Side-chain edits in a minibinder against a metallo-beta-lactamase domain

A phenylalanine on a strand, in the company of a tryptophan and several aliphatic side chains, marked the site studied here on a bacterial metallo-beta-lactamase domain-containing protein. The binder was a 90-residue minibinder. All structures and binding effects described below were predicted by computation, and none was measured.

Target sequence: MIAHLTPGHTKGCTTWTTKIRDGKKIYDVVFVGSQSVLDYKFVGQESYPGITSDFERSFALLNHLPCDIFLASHGSFFHFVKKHEGLLRGDANAFIDPDGYKTYLRESEHEFRNKVAQQKTAQK

Starting binder sequence: QRRVSNEPLAEVLMNLYEHVLKYGEGSLILLRIFLVALKQVIKQADDGDADEEMVKVFLKMLDELEKSPNKEIAKIVKEYKKEFEELIKQ

In the starting model, the binder's N-terminal loop ran along target Thr14 and Trp16, and its first two helices converged on target Phe31. Each candidate was made from, and compared with, the best design so far, termed the reference.

The complex carrying Arg2Tyr and Ile33Trp was predicted to be far less tight than the reference. Binder Arg2, in the loop, had formed a salt bridge with target Asp54, while Ile33, in the second helix, had nestled among target Val29, Phe31, Ile69 and Leu71. The candidate could not be placed reliably. Either the lost charge or crowding by the indole could have been responsible.

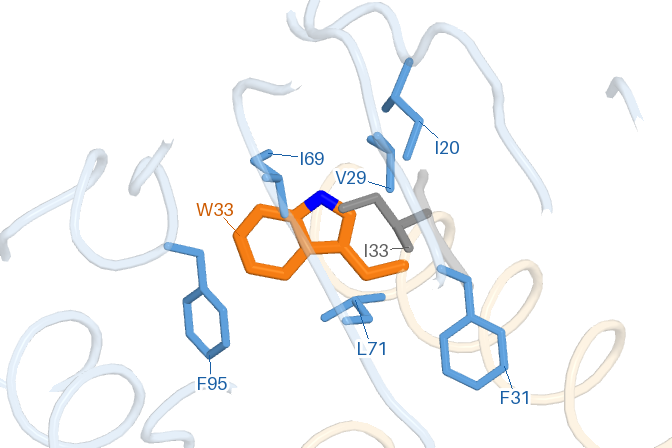
Ile33Trp is shown near target Val29, Phe31, Ile69 and Leu71, with the old side chain gray, the new one orange and target residues blue. Each close-up shows one of several predicted models, with close polar atoms joined by dashes; the text follows the consensus of the predictions, so the two can differ.

The Glu11Asp candidate's predicted engagement with the target remained about steady. Glu11, in the binder's first helix, had rested against target Ser73, and the shorter aspartate kept that contact and added a hydrogen bond to it. An exposed hydrogen bond competes with water, which may explain the lack of benefit. The edit was not retained.

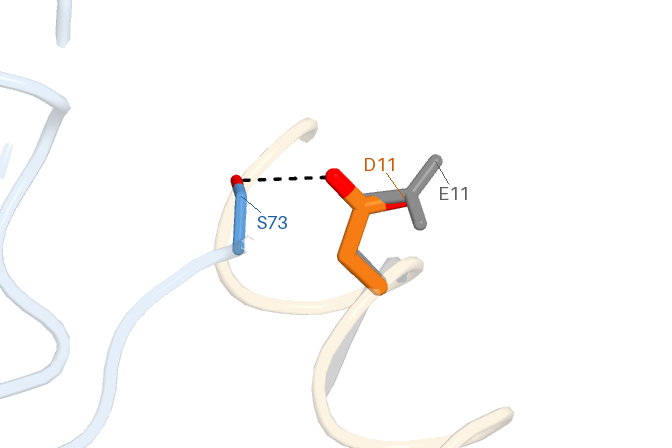
Glu11Asp is shown beside target Ser73.

Leu9Trp with Ala37Ile appeared strongly detrimental to predicted binding. Binder Leu9, in the first helix, had lain against target Met1, Trp16 and Phe31, and Ala37 had met the same phenylalanine from the binder's second helix. No dependable arrangement emerged, perhaps because both edits added bulk to an already filled space.

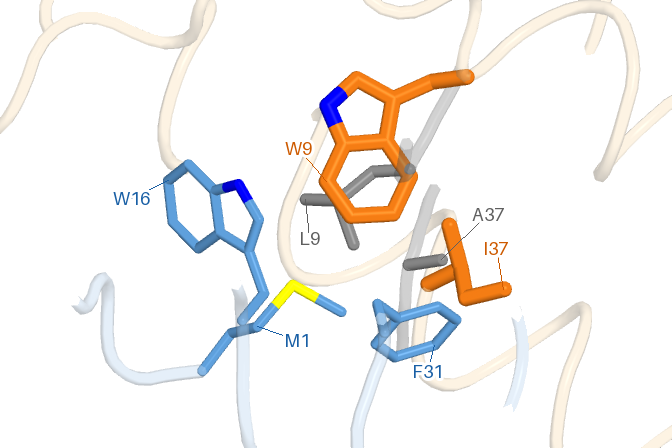
Leu9Trp and Ala37Ile are shown with target Met1, Trp16 and Phe31.

In the presence of Val4Asn, modelled binding appeared essentially unaffected. The valine in the binder's loop had touched target Ala3 and Thr14, whereas asparagine touched Thr14 and Trp16. The position thus seemed not to require a hydrophobic side chain, and the reference stood.

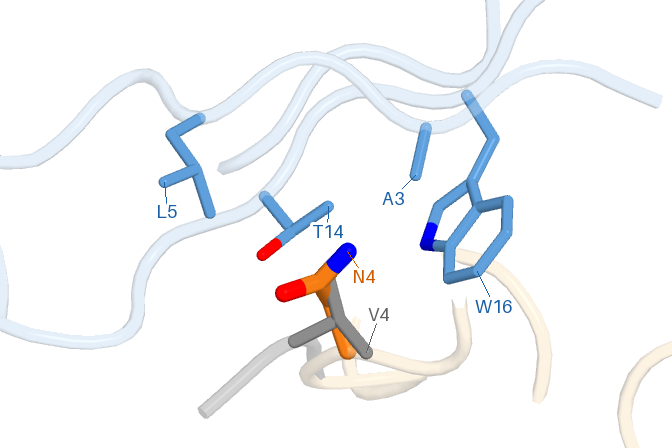
Val4Asn is shown with target Ala3, Leu5, Thr14 and Trp16.

The candidate combining His19Ala and Ala37Glu showed greatly reduced binding in the prediction. His19, in the binder's first helix, had leaned on target Phe80, and no trustworthy complex was obtained after the edits. Removing that ring and forcing a carboxylate against target Phe31 were both plausible costs, but they could not be separated.

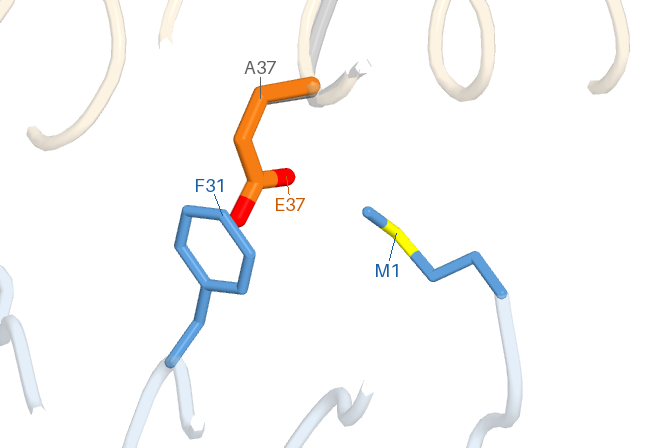
Ala37Glu is shown near target Met1 and Phe31, with the candidate laid onto the earlier design's pose.

The complex bearing Arg3Asn and Gln40Met was computed to be much weaker than the reference. Arg3, in the binder's loop, had only grazed target Gly12 and Thr14, and asparagine made no persistent contact. In the second helix, methionine preserved the glutamine's contacts with target Met1 and Trp16 and also reached Phe31. The binder sat differently, however, so the extra hydrophobic contact did not simply add to the original interface.

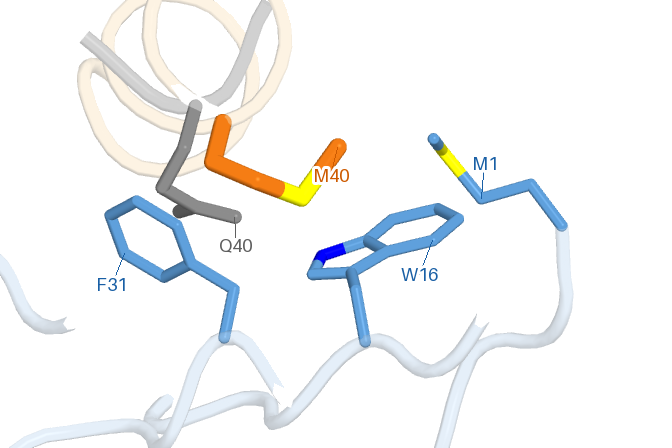
Gln40Met is shown with target Met1, Trp16 and Phe31, with the old binder laid onto the new pose.

With Pro8Val and Ile33Leu, predicted engagement with the target intensified, and this candidate became the reference. Pro8, in the binder's first helix, had only skimmed the surface, whereas valine settled against target Phe31, Val32, Gly33 and Ala72. Binder Leu33 exchanged target Phe31 for Ile20 while keeping Val29, Ile69 and Leu71. Elsewhere, binder Arg32 gained a hydrogen bond to the backbone of target Arg21, and binder Glu25 lost one to target His84. Fuller nonpolar packing probably underlay the gain, although neither edit was tested alone.

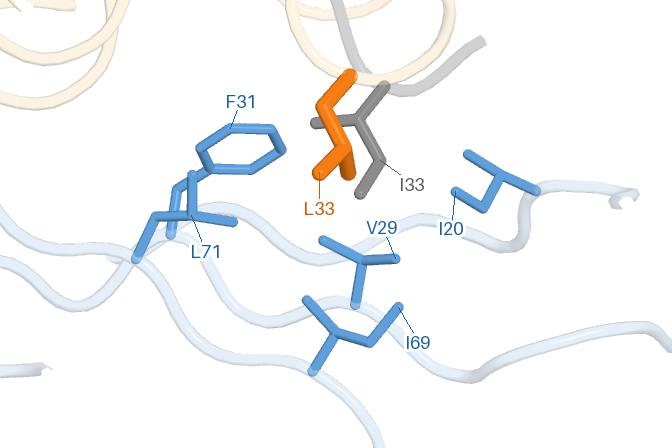
Ile33Leu is shown among target Ile20, Val29, Phe31, Ile69 and Leu71.

Ser5Asp with Leu9Pro appeared highly damaging to modelled binding. Ser5 had tied the binder's loop to target Thr14 and Trp16 through backbone hydrogen bonds, close to the patch covered by binder Leu9. The candidate found no well-defined position. The new charge might have disturbed the loop, or proline might have disrupted the helix and its packing.

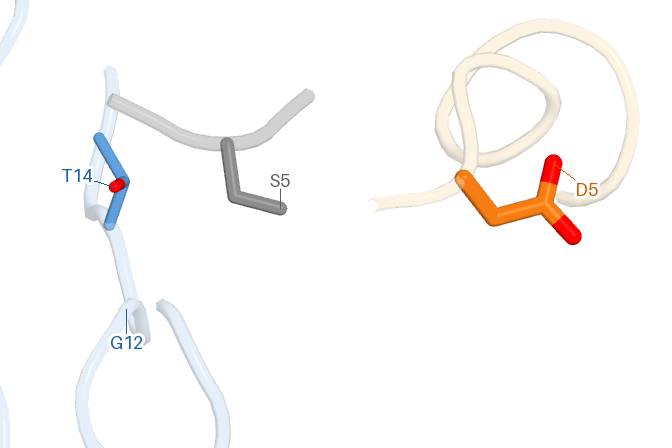
Ser5Asp is shown near target Gly12 and Thr14, with the candidate laid onto the earlier design's pose.

In the presence of Leu9Pro and Gln40Glu, predicted binding was sharply diminished. Both original binder residues had contacted target Met1 and Trp16, and their replacements could not be located with confidence. This hydrophobic patch stood to lose a leucine and acquire a charged neighbour, either of which could have been unfavourable.

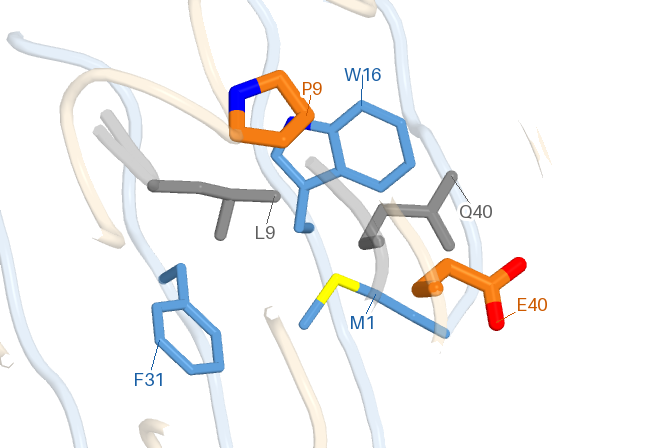
Leu9Pro and Gln40Glu are shown with target Met1, Trp16 and Phe31.

The candidate with Val4Tyr and Ile29Leu showed roughly unchanged binding in the model and was set aside. Tyrosine added target Leu5 to the valine's contacts with Ala3, Thr14 and Trp16. In the binder's second helix, Leu29 kept target Asp22 and Ile69 but lost Ile20, and the hydrogen bond from binder Arg32 disappeared. Gains and losses may have cancelled.

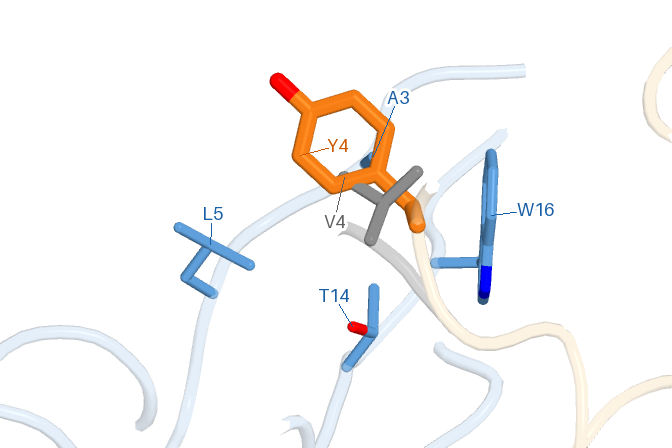
Val4Tyr is shown with target Ala3, Leu5, Thr14 and Trp16.

The complex with Leu9Pro alone was predicted to hold together far less tightly than the reference. No credible placement survived the loss of the leucine that had covered target Met1, Trp16 and Phe31. Proline has less reach and lacks a backbone amide hydrogen, so both packing and helix geometry may have suffered. This edit was sufficient to account for the two earlier losses that included it, leaving the effects of Ser5Asp and Gln40Glu unresolved.

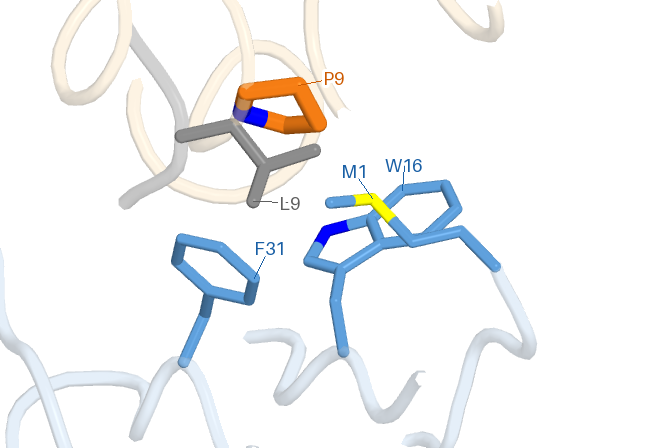
Leu9Pro is shown with target Met1, Trp16 and Phe31.

The Val4Asp candidate's engagement was expected to stay about level, and the reference was kept. Aspartate gave up the valine's contacts with target Ala3, Thr14 and Trp16 and touched Gly12 instead, while binder Ser5 lost its backbone hydrogen bond to target Thr14. This tolerance suggested that the loop's exact seating mattered little.

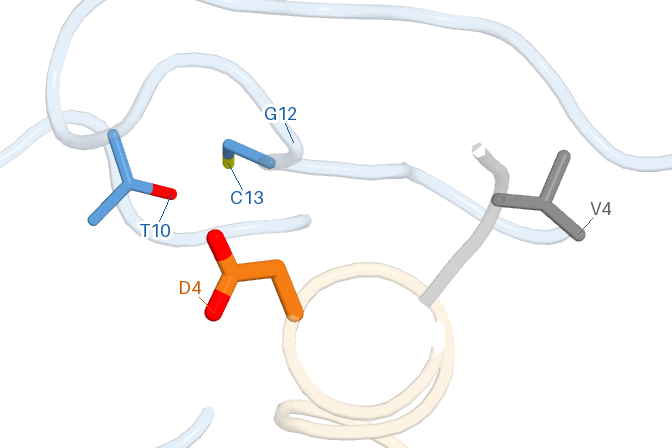
Val4Asp is shown near target Thr10, Gly12 and Cys13, with the old binder laid onto the new pose.

Glu11Lys appeared severely detrimental to computed binding. The glutamate had lain against target Ser73, and with lysine the binder's position became uncertain. Since aspartate had been tolerated, charge reversal was a reasonable suspect, although contact with a neutral serine did not explain so large an effect.

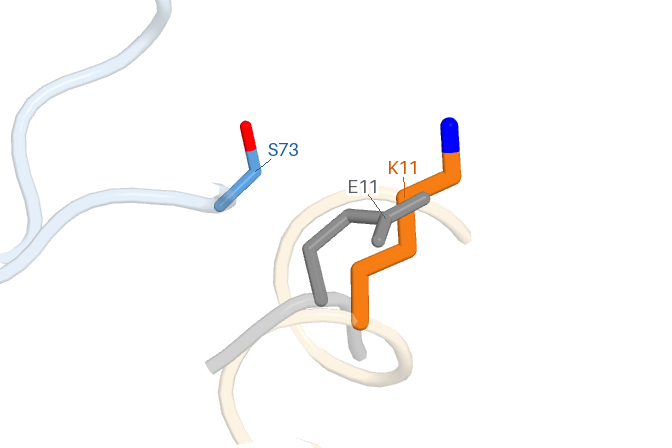
Glu11Lys is shown beside target Ser73.

With Ala37Tyr and Gln40Val present, modelled binding was greatly diminished. Tyrosine retained the alanine's contact with target Phe31 and formed hydrogen bonds to the backbone of target Ala72 and Ser73, while valine added target Phe31 to Met1 and Trp16. The binder shifted, however, and its Val4 left target Ala3, Thr14 and Trp16. Making room for the ring may have cost more than the new bonds returned, though the valine could also have contributed.

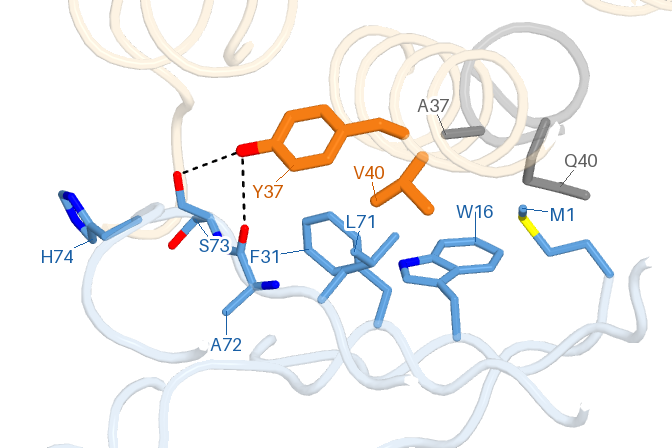
Ala37Tyr and Gln40Val are shown with target Met1, Trp16, Phe31, Ala72 and Ser73.

The Met61Lys candidate showed improved predicted binding and became the reference. Position 61 lay in the binder's third helix, where neither side chain made lasting contact with the target. Elsewhere, binder Leu16 and Ile29 lost contact with target Phe80 and Asp22, respectively. The contacts did not explain the improvement, and an effect on the binder's fold or overall charge remained conjecture.

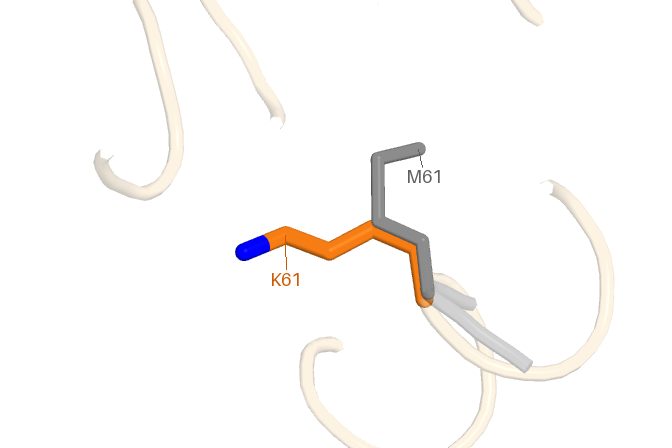
Met61Lys is shown with no target residue close enough to be drawn.

The complex carrying Leu9Pro and Arg32Lys was modelled as far weaker than the reference. Lysine, in the binder's second helix, preserved the arginine's hydrogen bond to the backbone of target Arg21 and also touched target Ile20. Proline lay against target Ser73, away from the leucine's hydrophobic patch. Given its earlier effect alone, Leu9Pro was the likelier cause.

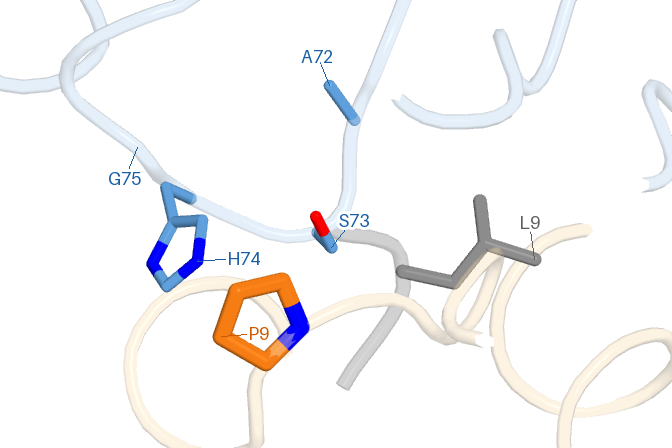
Leu9Pro is shown near target Ala72, Ser73, His74 and Gly75, with the old binder laid onto the new pose.

With Ile29Leu and Leu33Ile, predicted engagement remained much the same, and neither edit was adopted. Binder Leu29 kept target Ile69 but traded Ile20 and Leu87 for Asp22. Binder Ile33 kept target Ile20 and Leu71 but traded Val29 and Ile69 for Phe31. This surface seemed to accept either isomer, which pointed indirectly to Pro8Val as the more useful half of the earlier pair.

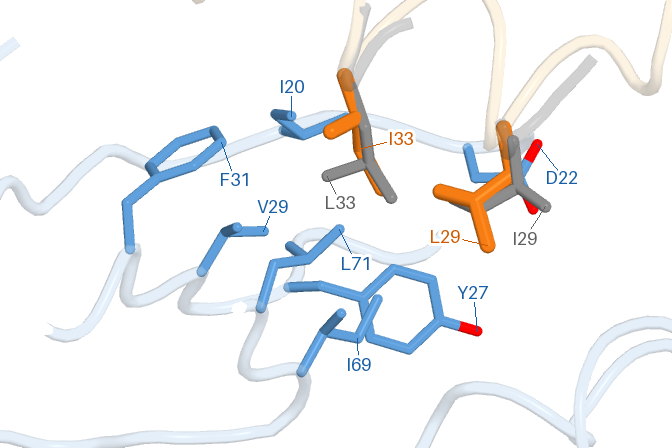
Leu33Ile and Ile29Leu are shown with target Ile20, Asp22, Val29, Phe31, Ile69 and Leu71.

Asn15Ser appeared largely inconsequential for predicted binding and was not kept. In the reference, Asn15 of the binder's first helix merely brushed target Gly75, and serine made similarly faint contact with target Gly75 and Phe80. There was probably little to gain or lose in exchanging these small polar residues.

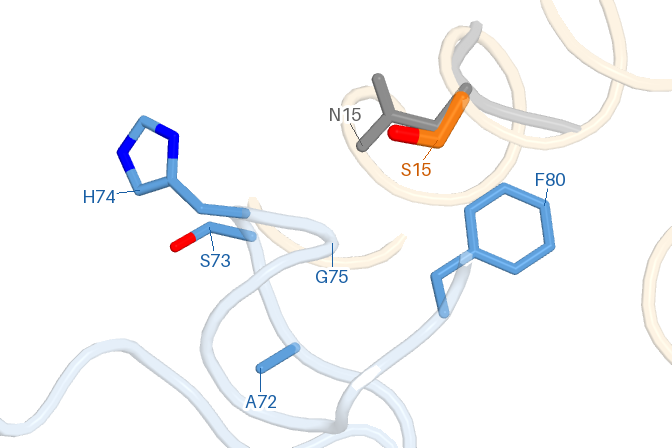
Asn15Ser is shown near target Ser73, Gly75 and Phe80.

The best design overall carried Pro8Val, Ile33Leu and Met61Lys. It was predicted to bind better than the starting design, and its interface was modelled with confidence.

Final binder sequence: QRRVSNEVLAEVLMNLYEHVLKYGEGSLILLRLFLVALKQVIKQADDGDADEEMVKVFLKKLDELEKSPNKEIAKIVKEYKKEFEELIKQ

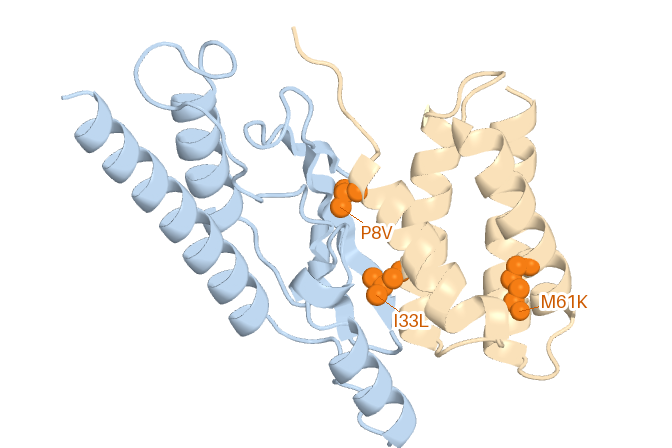
The whole final complex is shown with the target pale blue, the binder pale orange and the side chains that differ from the start as orange spheres.

Taken together, the predictions favoured compact aliphatic side chains around target Phe31, supplied by binder Val8, Leu9, Val12, Val36 and Ala37, with leucine or isoleucine at binder positions 29 and 33 over the surface formed by target Ile20, Ile69 and Leu71. They favoured an acidic residue over lysine at binder position 11 and, for unexplained reasons, lysine over methionine at position 61. At the margins, the final model retained the salt bridge from binder Arg2 to target Asp54, the hydrogen bonds of binder Ser5 and Arg32, and the packing of binder His19 against target Phe80, although their separate contributions were not established. Binder position 4 accepted polar, acidic and aromatic residues, and position 15 accepted serine.

The clearest edits to avoid were Leu9Pro and Glu11Lys, each of which greatly weakened predicted binding alone. Tryptophan at binder position 9 or 33, larger residues in place of binder Ala37 and replacements of binder Gln40 also fared poorly, but were seen only in paired edits. In general, the predictions favoured filling the hydrophobic surface with the binder in its existing position over gaining contacts that came with its displacement.